Biochemist: The target is the endoribonuclease YbeY from an Alphaproteobacteria bacterium, and the binder is a nanobody, numbered sequentially along its chain.

Target: MHIDITIEEGAWHAELPDIESLTQKILEKARQHPDISANLNGHANSEVSITLSGDEFVRNLNREYRGKNKPTNVLSFPLTEDGDFSTDIGLLSLGDIIMAYETVKQESQEQKKNFRDHYAHLLIHGFLHLLHYDHEENDEAENMERLEAEILGTLKISNPYEKTDETEAIM

Starting nanobody: QVQLVESGGGLVQVGGSLRLSCVVSGSIPRLGAMGWYRQAPGKRREMVADIFSDGITYYAGSVKGRFTISRDNAKKTSYLQMNNVKPEDTGVYYCRLLTEGAYWGQGTQVTVSS

A model of the two together, with the target as the first chain:
């Protein structure tokens, strides 16, 4: 899979000096997941574009794209339609993932998560949206969350959807 | 059935100028951000310039001061004025419209020759 990375906010590289190689590793692990590989119909030649940006750019995009004038952690812009993966076509461009440093940083701090792990989770989340996975319905959300947790497990990152407070309360 | 049609591509000499146009047709909920992206052979598609509905512009560092994006909302058209072009500007130029989704044109070739 070909992965194009643009860093428009320097805080990304300052926080994660290895962010380019990390991003490639995360997305290669995601692509290797059996469900993802099946979804892409075994397409070997995929490409994805990643833009590591900030809140201001993402807010403007979110307003123009979704009508919401507020930042968000990640936006995904698919170049394919659902089911477009069924043919043996050459290079398959999946689309763009745009991430906002300040929102991702604030979330990792508020949720007491390692920034690197939170980044990996959100990148996988955005990638699944390029493949038309969705969380609008309960069953879809559970499947998407399962895929995210399984991919993160191959990176030795804990399941972000597991509730520790529930475990402590039982004990 | 939103359609974006680029025009104005072609051959241009180093240091010369070229103007690209992108016309939006079809029914759209709103005329949102209009942008230009480019792709050279064997390279990724990259943002060149964006102009948002409120007139805010963004430029790639490699084109700042040389390229200017503008829009004519009445004609549903964006323009990319390319000045002082360099060999590195060679590629296929795509326009993009954001309006409850992302829509792309088919691209127009720009070739910078010495």
């Amino acid at each position: 899979m070909h992965i194009d990375i643009t860093i428009e906010e320097g805080a990304w590289h300052a926080e994660l000096p290895d962010i380019e190689s990390l991003t490639q590793k995360i997305l290669e692990k995601a692509r290797q997941h059996p469900d993802i590989s099946a979804n892409l119909n075994g397409h070997a030649n995929s490409e994805v574009s990643i833009t590591l940006s900030g809140d201001e750019f993402v807010r403007n995009l979110n307003r123009e794209y979704r009508g919401k004038n507020k930042p968000t952690n990640v936006l995904s812009f698919p170049l394919t339609e659902d089911g477009d993966f069924s043919t043996d076509i050459g290079l398959l461009s999946l689309g763009d993932i745009i991430m906002a440093y300040e929102t991702v940083k604030q979330e990792s701090q508020e949720q007491k998560k390692n920034f690197r792990d939170h980044y990996a989770h959100l990148l996988i989340h955005g990638f699944l949206h390029l493949l038309h996975y969705d969380h609008e319905e309960n069953d879809e959300a559970e499947n998407m969350e399962r895929l995210e947790a399984e991919i993160l497990g191959t990176l030795k990152i804990s399941n972000p959807y597991e509730k520790t407070d529930e475990t402590e309360a039982i004990m | 059935q939103v359609q974006l049609v680029e025009s104005g591509g072609g051959l241009v000499q180093v240091g010369g100028s070229l103007r690209l146009s992108c016309v939006v047709s079809g029914s759209i909920p709103r005329l949102g951000a209009m942008g230009w992206y480019r792709q050279a052979p064997g390279k990724r598609r990259e943002m060149v310039a964006d102009i948002f509905s409120d007139g805010i512009t963004y430029y790639a560092g490699s084109v700042k001061g040389r390229f200017t994006i503008s829009r004519d909302n009445a004609k549903k058209t964006s323009y990319l004025q390319m000045n002082n072009v360099k060999p590195e500007d060679t590629g296929v130029y795509y326009c993009r419209l954001l309006t409850e989704g992302a829509y792309w044109g088919q691209g127009t070739q720009v070739t910078v020759s010495s």

Where is the site?

Structural biologist: Structures and effects on binding alike are computed here, not measured. The nanobody's CDR loops start against a target helix carrying Phe57, Asn60, Leu61, Arg63, Glu64 and Tyr65, with the target's Phe77 and Leu79 nearby.

Biochemist: Any binding benefit from L98K?

Structural biologist: None, it's a predicted liability. Leu98, in CDR3, rests against the target's Glu64 and Phe77, whereas the mutant has no reliable placement. A charge is probably unwelcome in this partly hydrophobic spot.

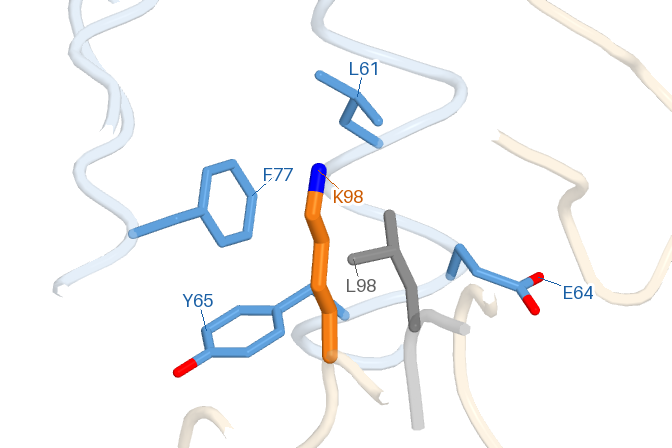
L98K, with the old side chain gray, the new one orange, and target Leu61, Glu64, Tyr65 and Phe77 blue. Dashes in these pictures mark polar contacts in a single prediction; a bond that most other predictions lack is treated as absent in the text.

Biochemist: Say whether G101F raises binding.

Structural biologist: It does in the prediction, and joins the parent sequence. Gly101 in CDR3 only grazes target Tyr65, while phenylalanine lies against Pro78, Leu79 and Thr80, plausibly burying their nonpolar surfaces. The nanobody also shifts, shedding some CDR1 contacts. Its framework Arg44 leaves target Asp4 for a salt bridge with Glu20, and its Arg45 and Met47 reach target Asp4 and Glu8.

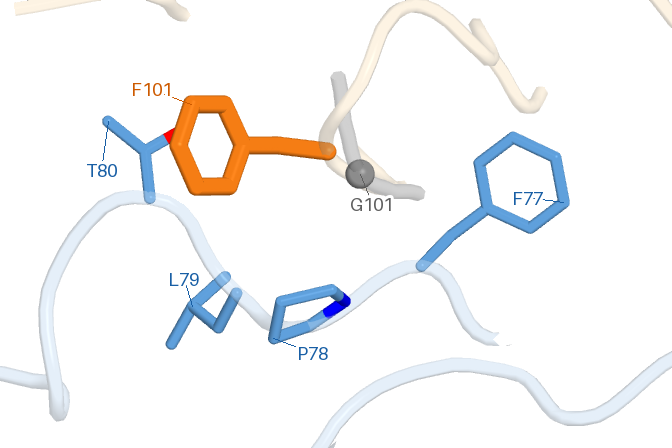
G101F beside target Phe77, Pro78, Leu79 and Thr80, with the old binder laid onto the new pose.

Biochemist: Would L98M be a step backward?

Structural biologist: Yes, predicted binding worsens sharply. Leu98 now sits against target Leu61 and Phe77, and with methionine no convincing complex emerges. Both are hydrophobic, so leucine's branched shape may matter.

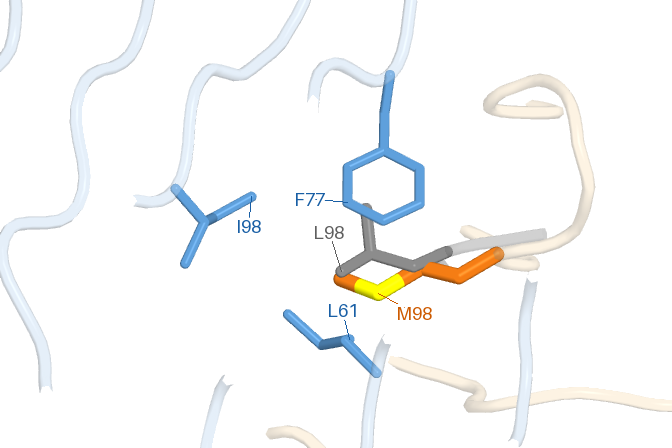
L98M beside target Leu61, Phe77 and Ile98.

Biochemist: Categorise Y58F: affinity-enhancing, affinity-reducing or affinity-neutral.

Structural biologist: Affinity-enhancing as modelled, so the parent sequence takes it. Tyr58 in CDR2 lies against target Glu56 and Phe57. Phenylalanine keeps both and adds Asn60, perhaps because the ring settles closer to the helix without its hydroxyl.

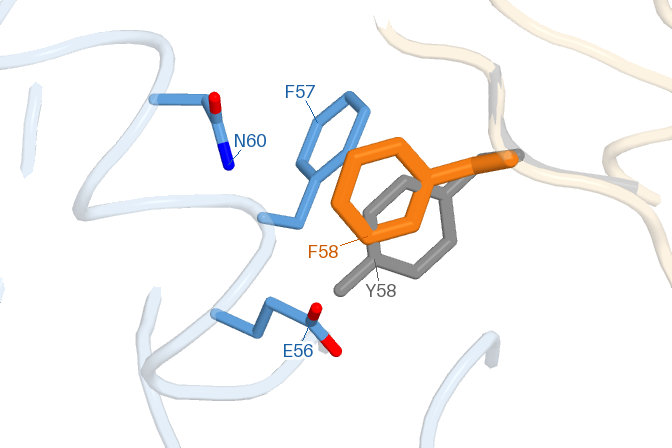
Y58F beside target Glu56, Phe57 and Asn60.

Biochemist: Does D54Q bring any binding benefit?

Structural biologist: None, it's a major predicted liability. Asp54 in CDR2 forms a salt bridge with target Arg63, and the mutant cannot be placed with confidence. Glutamine is longer and neutral, so the missing charge pair is the likely cause.

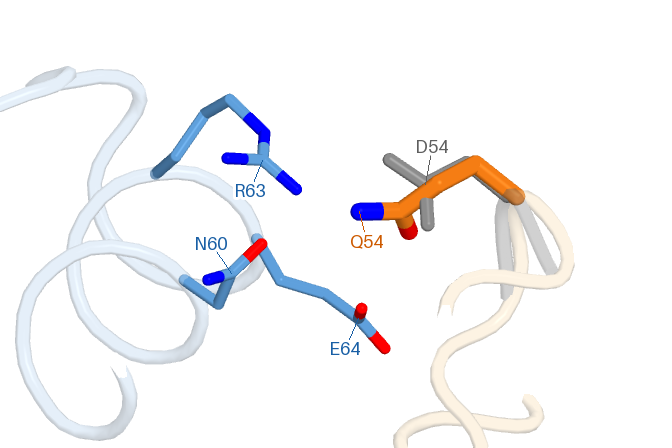
D54Q laid onto the earlier design's pose, beside target Asn60, Arg63 and Glu64.

Biochemist: Tell me whether F58L raises binding.

Structural biologist: It doesn't; it lowers predicted binding. Leucine still meets target Glu56 and Phe57 but loses Asn60. It apparently covers less of the helix than a flat ring does.

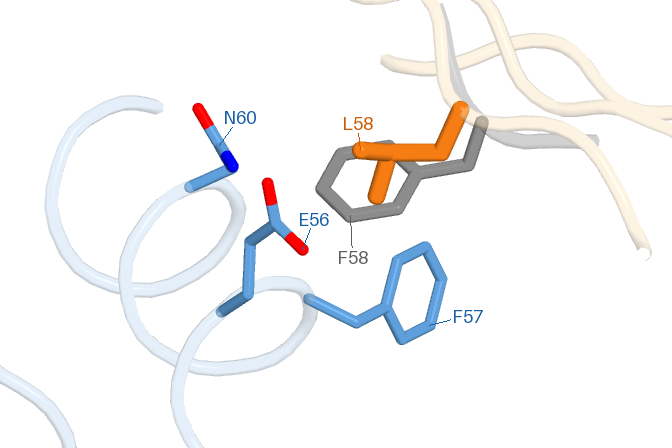
F58L beside target Glu56, Phe57 and Asn60.

Biochemist: Would L98A set this binder back?

Structural biologist: Yes, computed binding falls a long way. In the parent sequence, Leu98 nestles among target Leu61, Tyr65 and Phe77, and its backbone hydrogen-bonds to Tyr65. The mutant has no dependable pose, presumably because a methyl group cannot fill that space.

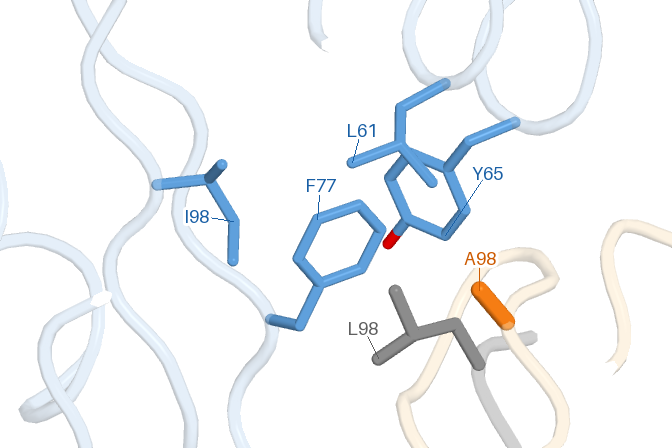
L98A beside target Leu61, Tyr65, Phe77 and Ile98.

Biochemist: How would you categorise F58A?

Structural biologist: Affinity-reducing, by prediction. The ring touches target Glu56, Phe57 and Asn60, while alanine holds no lasting contact. As with leucine, the smaller side chain seems to lack the necessary surface.

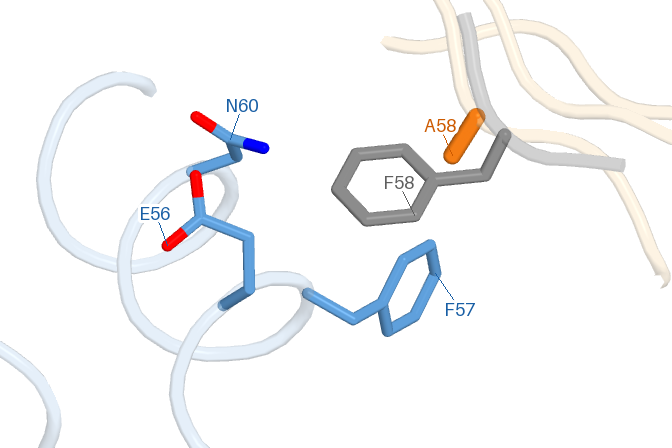
F58A beside target Glu56, Phe57 and Asn60.

Biochemist: Any binding benefit from E100W?

Structural biologist: No predicted benefit, no harm, and the parent sequence stays. Glu100 in CDR3 merely brushes target Tyr65, Phe77 and Pro78. Tryptophan leans on Tyr65, but that added contact brings no evident gain.

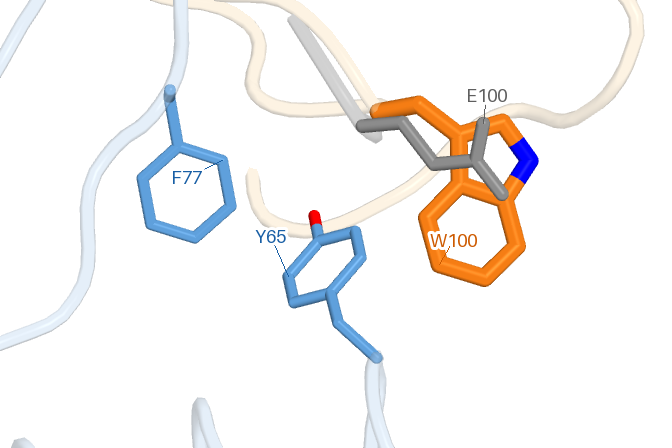
E100W beside target Tyr65 and Phe77.

Biochemist: Say whether E100P raises binding.

Structural biologist: It does, as computed, and the swap enters the parent sequence. Proline skims the same target residues as glutamate, while the binder's Arg44 picks up target Ile5. The local contacts don't explain the gain, though proline may stiffen CDR3 in a useful shape.

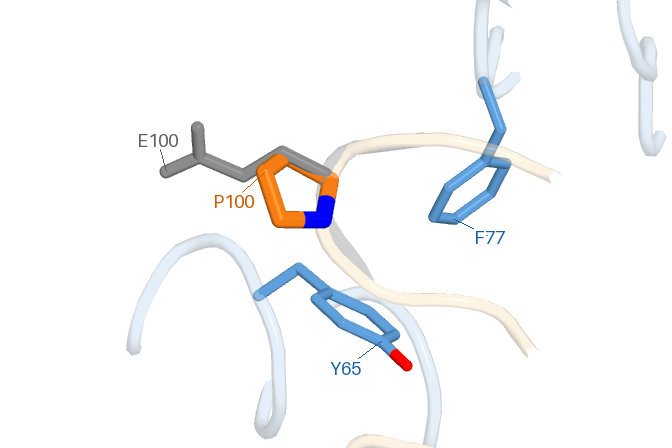
E100P beside target Tyr65 and Phe77.

Biochemist: Is F101H a step backward?

Structural biologist: Yes, modelled binding is far worse. Phe101 spans target Pro78, Leu79, Thr80 and Glu81. Histidine keeps only Leu79 of these, though it adds a hydrogen bond to Asp96. The binder's Arg45 also loses target Asp4 and Ser49, and its Leu98 loses Phe77. A smaller, polar ring seems a poor substitute for broad packing.

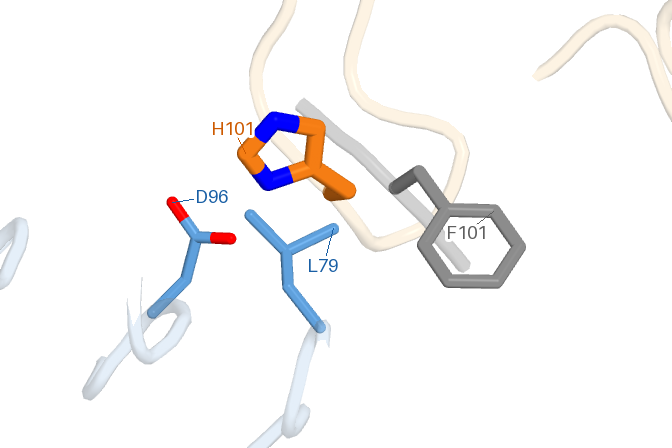
F101H beside target Leu79 and Asp96, with the old binder laid onto the new pose.

Biochemist: Which affinity category fits R30Y?

Structural biologist: Strongly affinity-reducing in the prediction. Arg30 in CDR1 lies along target Glu64 and Tyr65 and hydrogen-bonds to the Glu64 backbone. Tyrosine retains only the Glu64 packing. The same Arg45 and Leu98 contacts disappear, although the binder's Arg44 gains a hydrogen bond to the backbone of target Ile5. Arginine's long, flexible hydrogen-bond donor probably reaches where a rigid ring cannot.

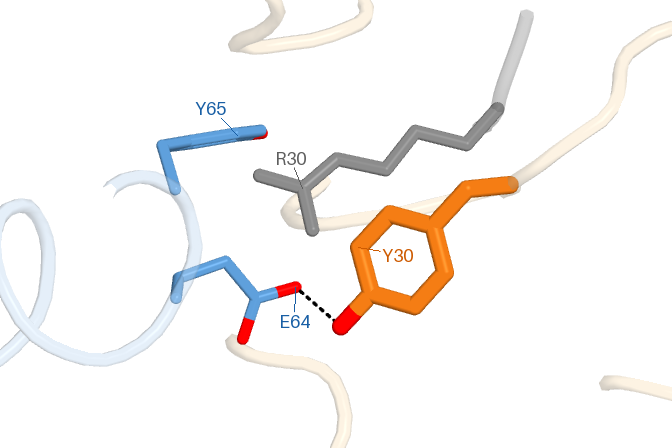
R30Y beside target Glu64 and Tyr65.

Biochemist: Is there any benefit from F101G?

Structural biologist: None, it's a large predicted liability. The ring's packing from target Pro78 to Glu81 gives way to glancing contacts. The binder's Ala33 loses its backbone hydrogen bond to target Tyr65, and its Arg44 and Arg45 lose packing against Ile5 and Asp4. This suggests the ring helps seat the whole nanobody.

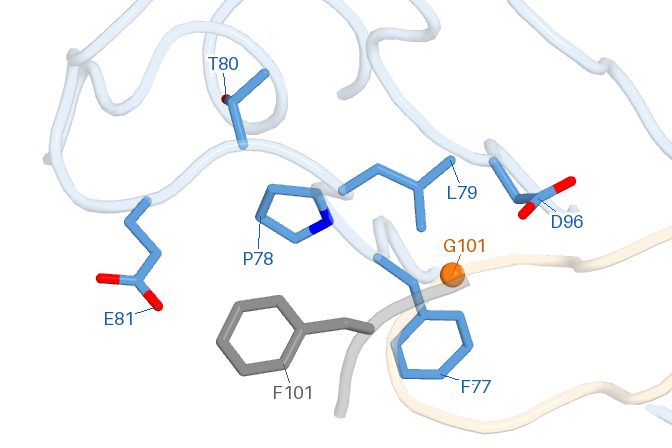
F101G beside target Phe77, Pro78, Leu79, Thr80, Glu81 and Asp96.

Biochemist: Does F52G raise binding?

Structural biologist: It doesn't; expected binding drops steeply. Phe52 in CDR2 covers target Phe57, Asn60, Leu61 and Glu64, and without it the docking becomes uncertain. Glycine removes that packing surface and may also loosen the loop.

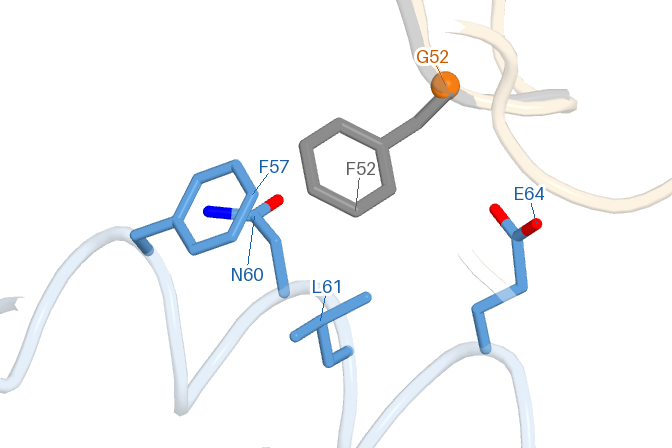
F52G laid onto the earlier design's pose, beside target Phe57, Asn60, Leu61 and Glu64.

Biochemist: Would Y103H be a step backward?

Structural biologist: Yes, predicted binding worsens. Tyr103 in CDR3 only just reaches target Leu79. Histidine makes no stable contact, and the binder's Arg44 loses target Ile5. Such light contacts leave the cause unclear.

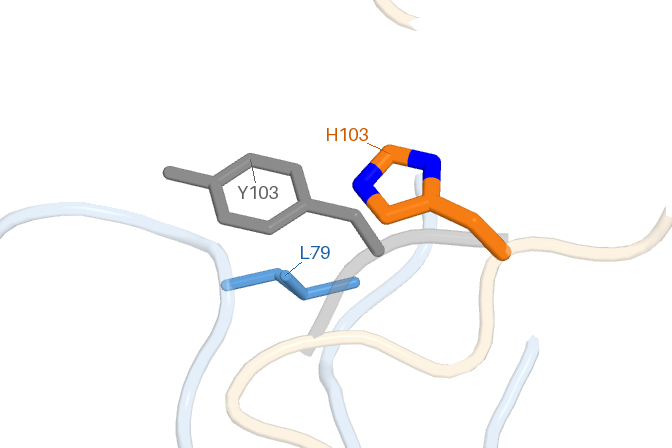
Y103H beside target Leu79.

Biochemist: Which design comes out best overall?

Structural biologist: Y58F+E100P+G101F. Its predicted binding is far better than the starting nanobody's, with moderate confidence in the modelled interface.

Final nanobody: QVQLVESGGGLVQVGGSLRLSCVVSGSIPRLGAMGWYRQAPGKRREMVADIFSDGITFYAGSVKGRFTISRDNAKKTSYLQMNNVKPEDTGVYYCRLLTPFAYWGQGTQVTVSS

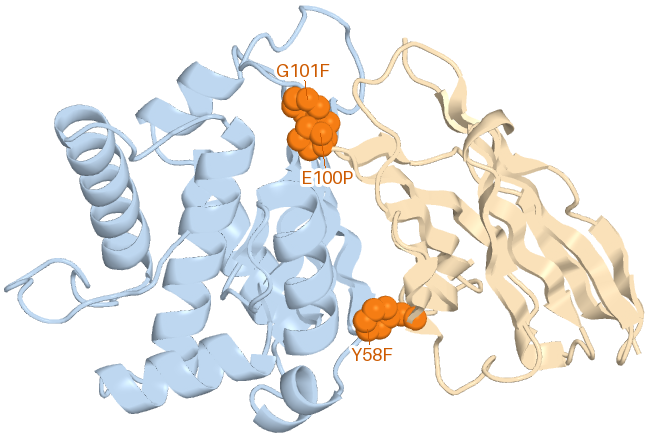
The whole final complex, with the target pale blue, the binder pale orange and the Y58F+E100P+G101F side chains as orange spheres.

Biochemist: So what does this target want from a binder?

Structural biologist: The predictions favor hydrophobic side chains of particular shapes: Phe52 and Phe58 against the target helix, Leu98 by target Tyr65 and Phe77, and Phe101 across target Pro78 to Glu81. They also favor an acidic Asp54 facing target Arg63, Arg30 bonding to the backbone of target Glu64, and Pro100 and Tyr103 in CDR3 despite their faint contacts. They argue against shrinking the rings at binder positions 52, 58 and 101, putting histidine at 101 or 103, replacing Leu98 with lysine, methionine or alanine, and trading Asp54 for glutamine or Arg30 for tyrosine.